# Nanobody mutants against a STAS domain protein

The target is a STAS domain-containing protein from Pseudonocardiaceae.

Target sequence: MTLYTKVEMDDDEATVTLTGYAGQEAVLTLDQLISAVALLPVRRLVFDLERLTALPSAGIRSLLMAHQTAGPGLRIEITGARGAVAETIQLSGFSGVSAPPIALVA

Starting nanobody, numbered sequentially along the chain: QVQLVESGGGLVQAGGSLRLSCAVSGRISDDFVAGWFRQAPGKEREFVAGITRVDGLTYVADSAKGRFTISRDNAKNSVYLQMDSLKPEDTALYYCAAVDFDKARKINRESSYDYWGQGTQVTVSS

Predicted complex (target, then binder):
Amino acid sequence: MTLYTKVEMDDDEATVTLTGYAGQEAVLTLDQLISAVALLPVRRLVFDLERLTALPSAGIRSLLMAHQTAGPGLRIEITGARGAVAETIQLSGFSGVSAPPIALVA
Amino acid sequence: QVQLVESGGGLVQAGGSLRLSCAVSGRISDDFVAGWFRQAPGKEREFVAGITRVDGLTYVADSAKGRFTISRDNAKNSVYLQMDSLKPEDTALYYCAAVDFDKARKINRESSYDYWGQGTQVTVSS
């Protein structure tokens, strides 16, 4: 069971595409990836979850924390979540914060 | 204590290539963030390229995009800068820099890096 990641940069935007199935073993790797892409001198960082079929609650919390706590000059967006991943995001109760809305696929 | 030793500099004609090496030793995490900076005479030191721990994710300054490639060999704890299509304006003292991943900040800022080498000279003749 495998998580694939791809980072693409265009101008001042980076897109991180997460694909496949991530078990508990992938959570540390995801934390490291989030920390690494935050070092990039971009204004917008997008995590595209459209092709992500599973991610443990701890990994979802890591993405939501990054989204919520991005510093000045960096906007972190999460988009494309569907199925169980979208459901877990909705159940996590991340609402009422000053971060940009998370774009879920219905 | 952490030690960075640059090598591979020299004199090359415009259009030529050089490969710089940076050997990193001492008490630094295996997943350190590394960068190359350069300083031409009379100018401030500027960022050239950086490499993170994760999947070899890299960032290259606009002045070097398409011409320079940064890489690392984790087994040798070494960082490389492959410089192709060299121009006279690339003439500078080139520095390797590093920082533990957990202390890293923006990859292109001098202040992000705790450890520095003494530099290796690259001279590009017309």
């Amino acid at each position: 069971m495998t998580l694939y990641t791809k980072v693409e940069m265009d101008d001042d935007e980076a897109t991180v595409t997460l694909t496949g199935y991530a078990g508990q073993e992938a959570v540390l790797t995801l934390d490291q990836l989030i920390s690494a892409v935050a070092l990039l001198p971009v204004r917008r960082l997008v995590f595209d979850l459209e092709r992500l079929t599973a991610l443990p609650s701890a990994g979802i919390r890591s993405l939501l924390m990054a989204h919520q706590t991005a510093g000045p000059g960096l906007r972190i967006e999460i988009t494309g979540a569907r199925g169980a991943v979208a459901e877990t995001i909705q159940l996590s109760g991340f609402s009422g914060v000053s971060a940009p809305p998370i774009a879920l696929v219905a | 204590q952490v030690q960075l030793v640059e090598s591979g500099g020299g004199l090359v004609q415009a259009g030529g290539s050089l490969r710089l090496s940076c050997a990193v030793s001492g008490r630094i995490s295996d997943d350190f963030v590394a960068g190359w900076f350069r300083q031409a005479p009379g100018k401030e030191r500027e960022f050239v390229a950086g490499i993170t721990r994760v999947d070899g994710l890299t960032y290259v300054a606009d002045s070097a995009k398409g011409r320079f490639t940064i890489s690392r060999d984790n087994a040798k704890n070494s960082v490389y800068l492959q410089m192709d299509s060299l121009k006279p304006e690339d003439t500078a003292l080139y520095y390797c820099a590093a920082v533990d991943f957990d202390k890293a900040r923006k990859i292109n800022r001098e202040s992000s890096y705790d450890y520095w080498g003494q530099g290796t000279q690259v001279t590009v003749s017309s």

All structures and binding changes described here are computed predictions, not measurements.

## CDR2 and CDR3

The first mutant combines L to Y at position 57, Y to W at 59, A to Y at 104 and I to F at 107. Binder L57 lies against target V7, A36, V37 and L40, and Y59 against target M9 and P41. Binder A104 and I107 both contact target L39, with I107 also forming a backbone-to-backbone hydrogen bond. These edits are predicted to impair binding severely, and no reliable pose emerges. Every side chain grows, which suggests crowding.

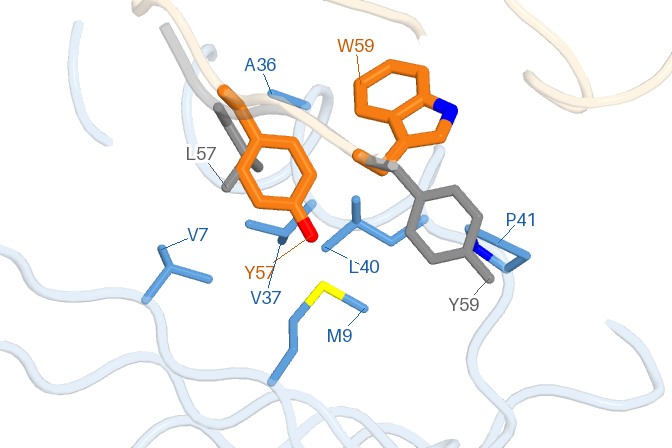
L to Y at 57 and Y to W at 59, overlaid on the earlier pose near target V7, M9, L40 and P41, with old side chains gray, new ones orange and target residues blue. The close-ups each come from a single predicted structure, whose polar contacts are dashed; the discussion ignores those that don't recur across predictions.

The second mutant has T to V at position 58, Y to P at 59, A to E at 104 and R to Y at 105. Binder T58 grazes target L40 and R105 grazes L39, while Y59 and A104 make the contacts above. With these edits, the binder is predicted to grip far worse, and its placement is uncertain. Proline may distort CDR2, and glutamate brings a charge beside a leucine, but neither is tested alone.

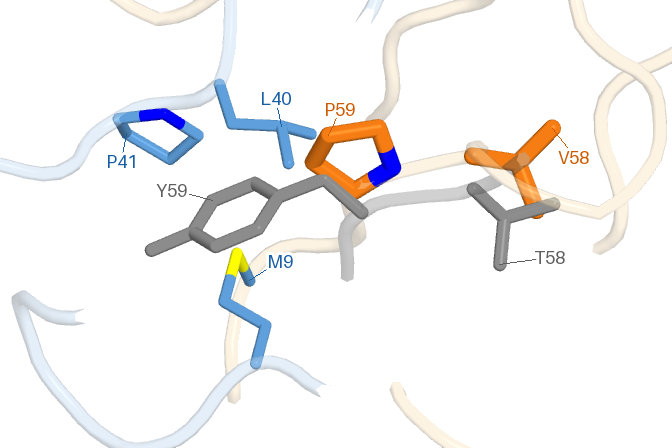
Y to P at 59 and T to V at 58, near target M9, L40 and P41.

The next mutant carries R to F at position 53, L to A at 57, F to Y at 101 and R to Q at 105. Besides the contacts of L57 and R105, binder R53 rests on target Q32, and F101 on target S35 and A36. The computed effect is strongly unfavorable, with no dependable pose. Alanine at 57 may leave a hydrophobic patch unfilled, although the other edits could contribute. The starting sequence remains the working design.

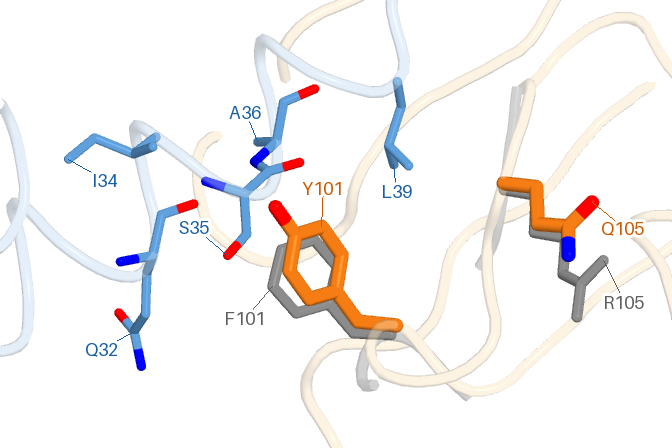
F to Y at 101 and R to Q at 105, overlaid on the earlier pose near target S35, A36 and L39.

## CDR2 beside target Q32

A single edit, D to F at position 55, replaces an aspartate that hydrogen-bonds to target T5. The prediction is favorable, and this mutant becomes the working design. Binder F55 settles against target T29, Q32 and L33, while binder V54 gives up its contact with L33. An uncharged residue against the target helix appears to be worth more than the lost hydrogen bond.

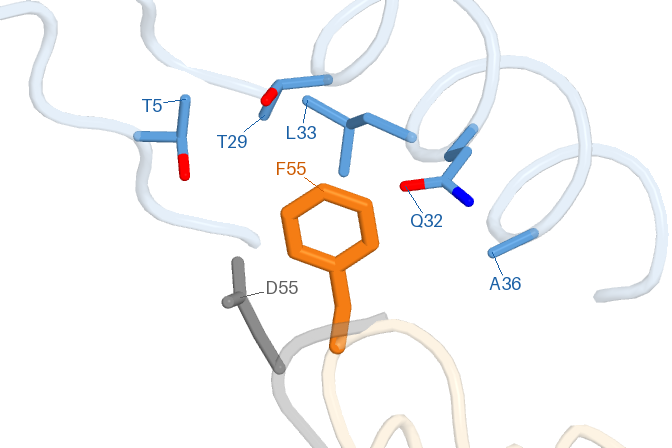
D to F at 55, with target T5, T29, Q32 and L33.

The following mutant combines A to S at position 34, V to I at 54, T to E at 58 and R to T at 105. Binder A34 has no stable target contact, V54 meets target Q32, and T58 and R105 only brush target M9 and L39, respectively. The set is predicted to improve binding, and all four edits are carried forward. Binder I54 stays on Q32, S34 and E58 add no contacts, and T105 lightly touches target A38 as well as L39. These small differences do not explain the gain.

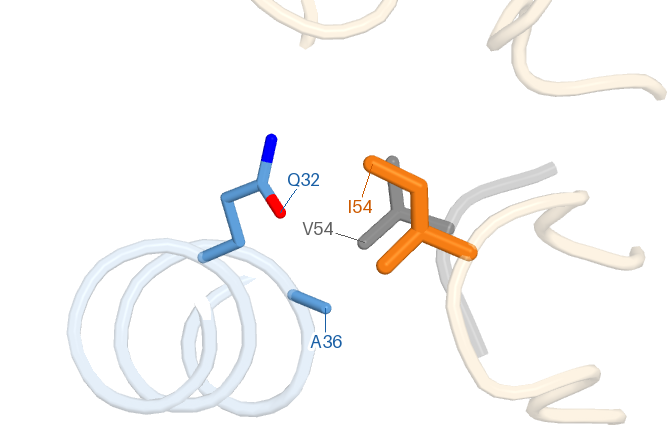
V to I at 54, beside target Q32 and A36.

## From the target helix to the P41 loop

The next edits are F to Y at position 55, L to K at 57, Y to R at 59 and N to V at 108. Binder F55 lies on the helix, L57 on the patch around target V37, Y59 on target M9 and P41, and N108 on P41. The modelled grip is much weaker, and the mutant is dropped. The nanobody adopts a different pose: Y55 moves to target P41, V108 reaches target Y4, and K57 contacts target L39 and hydrogen-bonds to the A38 backbone. Binder R59 makes only glancing contacts. Positive charges at 57 and 59 plausibly suit the original nonpolar surface poorly.

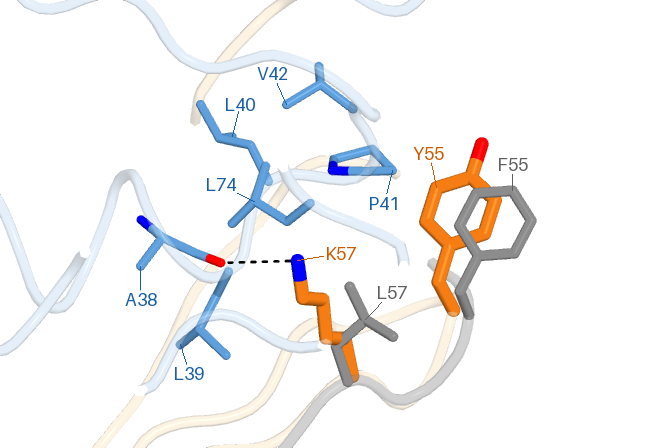
L to K at 57 and F to Y at 55 near target A38, L39 and P41, with the earlier binder overlaid on the mutant's pose.

Another mutant has I to V at position 54, E to T at 58, K to G at 103 and N to G at 108. Binder I54 contacts target Q32, E58 skims M9 and N108 meets P41, while K103 has no lasting partner. The predicted effect is highly unfavorable, and no clear pose is found. Because the first two edits restore residues that previously supported a pose, the glycines are likelier causes, perhaps by making CDR3 too flexible.

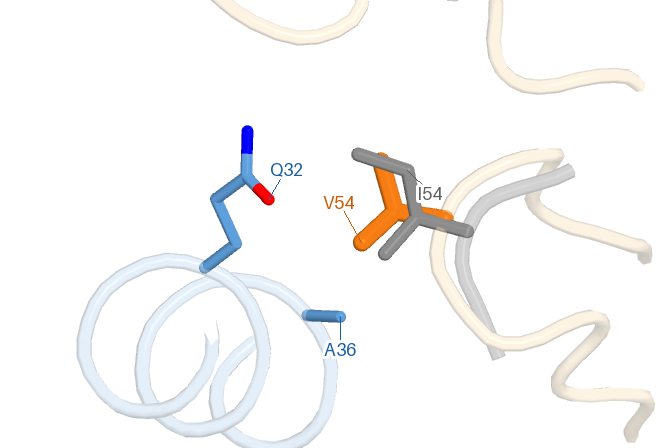
I to V at 54, beside target Q32 and A36.

N to D at position 108 alters only the binder residue resting on target P41. The prediction shows essentially no effect, and the edit is not retained. D108 keeps the contact, probably because aspartate and asparagine have nearly the same shape.

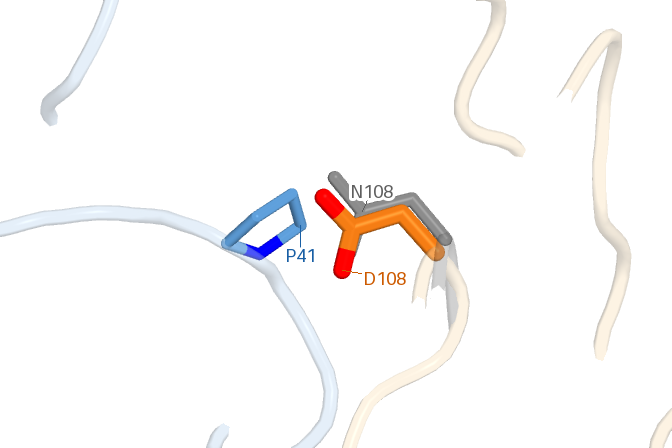
N to D at 108, beside target P41.

The next mutant combines that N to D edit with F to Y at position 32, F to V at 55 and F to I at 101. Binder F32 has no persistent target contact, F55 covers target T29, Q32 and L33, and F101 covers target S35, A36 and L39. Together the edits are expected to improve binding, and the mutant becomes the working design. Binder V55 now contacts target Q32, L33 and A36. Binder I101 and D108 keep their partners, and Y32 still has none. Elsewhere, binder T52 gains target A36 and Y59 gains target L40. Smaller branched side chains may let the nanobody sit closer to the helix, although no single edit can be credited.

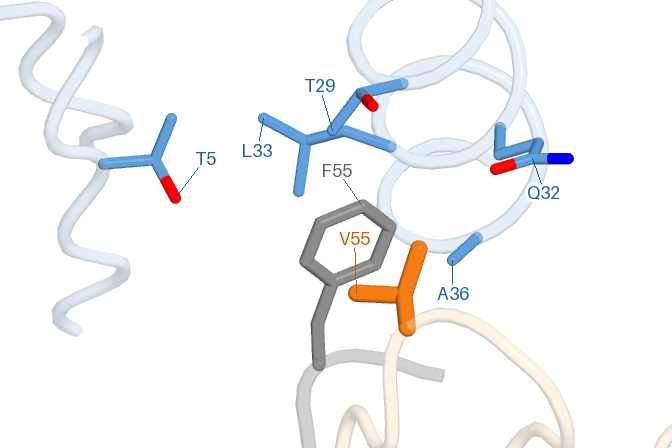
F to V at 55, with target T29, Q32, L33 and A36.

## The rim at target L39 and the patch at V37

T to S at position 105 shortens a binder residue that only grazes target A38 and L39. With it, the binder is expected to grip about the same, so T105 stays. Serine makes the same faint contacts, suggesting that the methyl group contributes little.

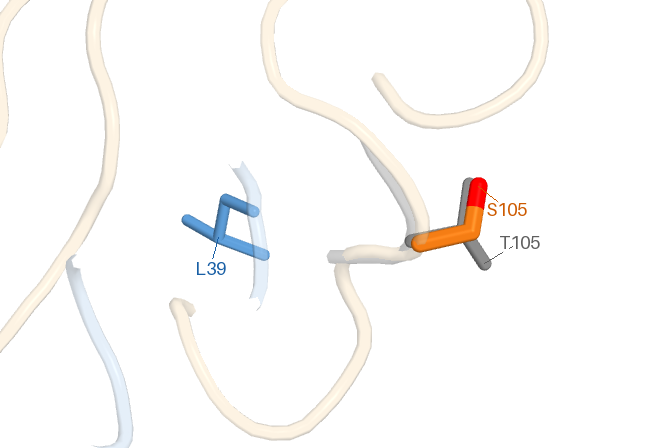
T to S at 105, near target L39.

L to Y at position 57, here alone, replaces the leucine seated among target V7, A36, V37 and L40. Its computed effect is strongly unfavorable, and L57 is kept. Tyrosine retains V7 and L40 but loses A36 and V37. Binder Y59 also loses target L40, and I101 loses target A36. The ring appears too bulky for this site and may hold both loops away from the target. This edit could by itself account for the first mutant's result.

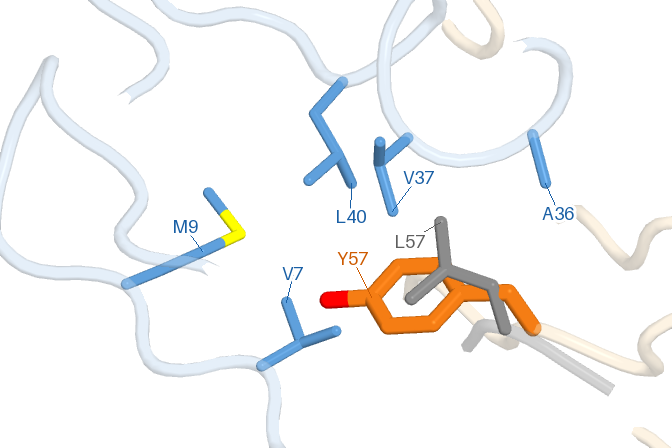
L to Y at 57, among target V7, A36, V37 and L40.

T to I at position 105 puts a larger, nonpolar residue at the light contact with target A38 and L39. No real change in binding is predicted, and the working design stands. Isoleucine touches these residues just as lightly, so the position seems too peripheral to reward added hydrophobicity.

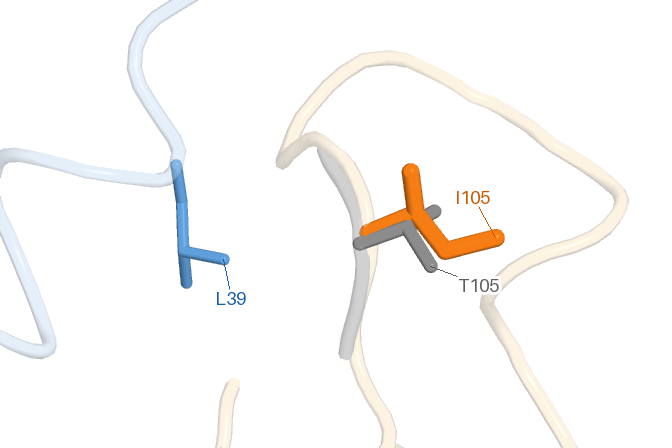
T to I at 105, near target L39.

## Contacts along the helix and its exit

The next mutant carries D to Y at position 31, V to Y at 55, L to Y at 57 and K to W at 106. Binder D31 has no regular target contact, V55 lies on the helix and L57 fills its patch. Binder K106 rests on target L39 and hydrogen-bonds to the backbone of A38 and L40. These edits are predicted to weaken binding greatly and are discarded. The nanobody moves to another surface, with Y31 on target P100 and P101, Y55 near target R75, Y57 on target V46 and T79, and W106 around target E87 and V105. The extensive new contacts do not compensate. Tyrosine at 57 is already costly alone, and tryptophan cannot reproduce the reach and charge of lysine.

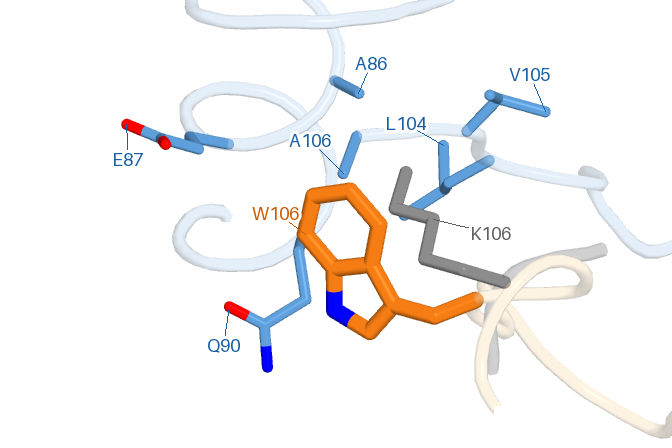
K to W at 106 near target A86, E87, Q90 and V105, with the earlier binder overlaid on the mutant's pose.

V to S at position 55 replaces the valine against target Q32, L33 and A36. The modelled grip is about the same, and V55 remains. Serine hydrogen-bonds to the backbone of Q32 and L33, which may offset the lost nonpolar contact. The earlier gain from phenylalanine may therefore owe more to removing aspartate than to adding a ring.

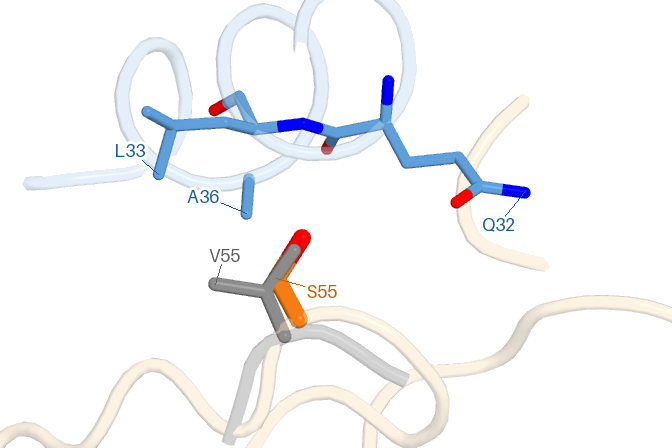
V to S at 55, with target Q32, L33 and A36.

A further mutant has I to L at position 54, L to P at 57, Y to M at 59 and K to L at 106. Binder I54 meets target Q32, L57 occupies its patch, Y59 spans target M9, L40 and P41, and K106 bonds to the target backbone. The predicted effect is unfavorable, and the edits are not adopted. Binder L54 and P57 keep their partners, but M59 loses target L40, and L106 makes only faint contacts without the hydrogen bonds. Binder V55 shifts from target A36 to T29, and I107 gains target L40. Losing the lysine's bonds is a plausible cause, though it is not isolated.

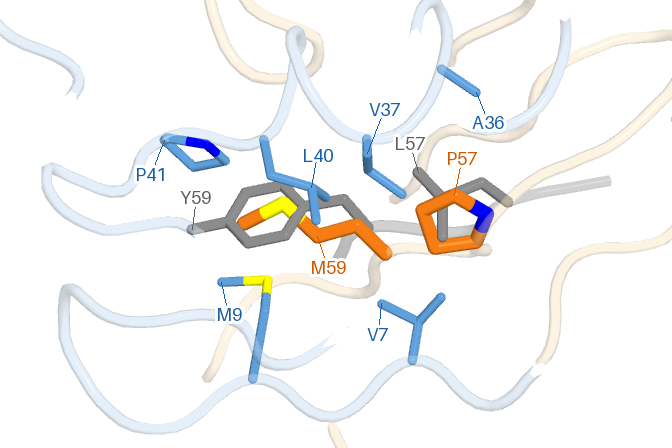
L to P at 57 and Y to M at 59, near target V7, M9, V37, L40 and P41.

D to N at position 108 restores the original residue against target P41. The computed result is essentially unchanged, and D108 stays. The contact persists, again suggesting that charge matters little here.

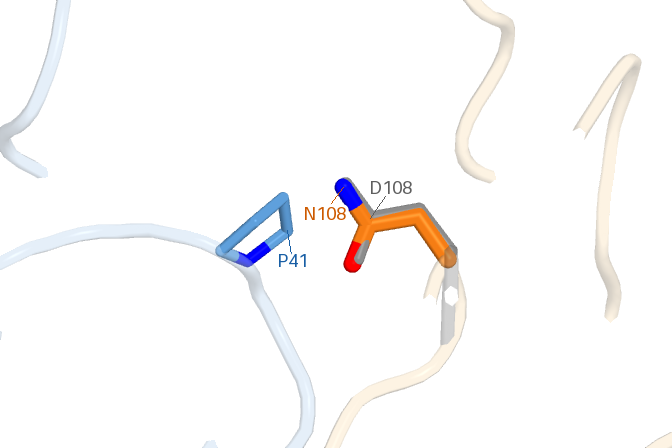
D to N at 108, beside target P41.

## The resulting interface

The best design is the working design, which carries Y32, S34, I54, V55, E58, I101, T105 and D108 in place of the starting residues. It is predicted to bind far better than the starting nanobody, with a confidently modelled interface.

Final sequence: QVQLVESGGGLVQAGGSLRLSCAVSGRISDDYVSGWFRQAPGKEREFVAGITRIVGLEYVADSAKGRFTISRDNAKNSVYLQMDSLKPEDTALYYCAAVDIDKATKIDRESSYDYWGQGTQVTVSS

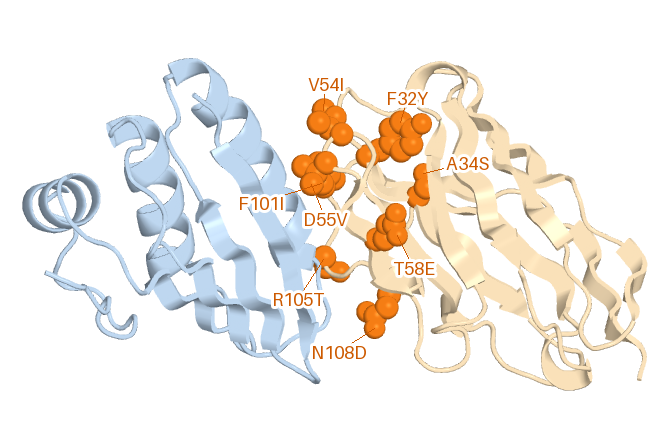
The whole final complex, with the target pale blue, the binder pale orange and side chains that differ from the start as orange spheres.

The predictions favor a close, largely nonpolar fit along the target helix from Q32 to L39, extending to target V7, M9, L40 and P41. Binder position 57 favors leucine, which fits among target V7, A36, V37 and L40. Binder Y59 covers target M9, L40 and P41, and every mutant replacing it fares worse, though always with other edits. Position 55 favors an uncharged residue, with valine and serine performing alike. Binder T52, I54 and I101 complete the contact with the helix, although their separate contributions are unknown.

At the helix exit, the favored designs keep A104 against target L39, the K106 hydrogen bonds to the target backbone, and the I107 backbone bond to target L39. Position 105 accepts threonine, serine or isoleucine, and position 108 accepts asparagine or aspartate. The clearest substitution to avoid is tyrosine at 57, and aspartate at 55 is also disfavored. With less certainty, since they come from combined edits, the predictions argue against positive charges or proline at 57 and 59, glycines in CDR3, replacing K106, and enlarging several contact residues at once.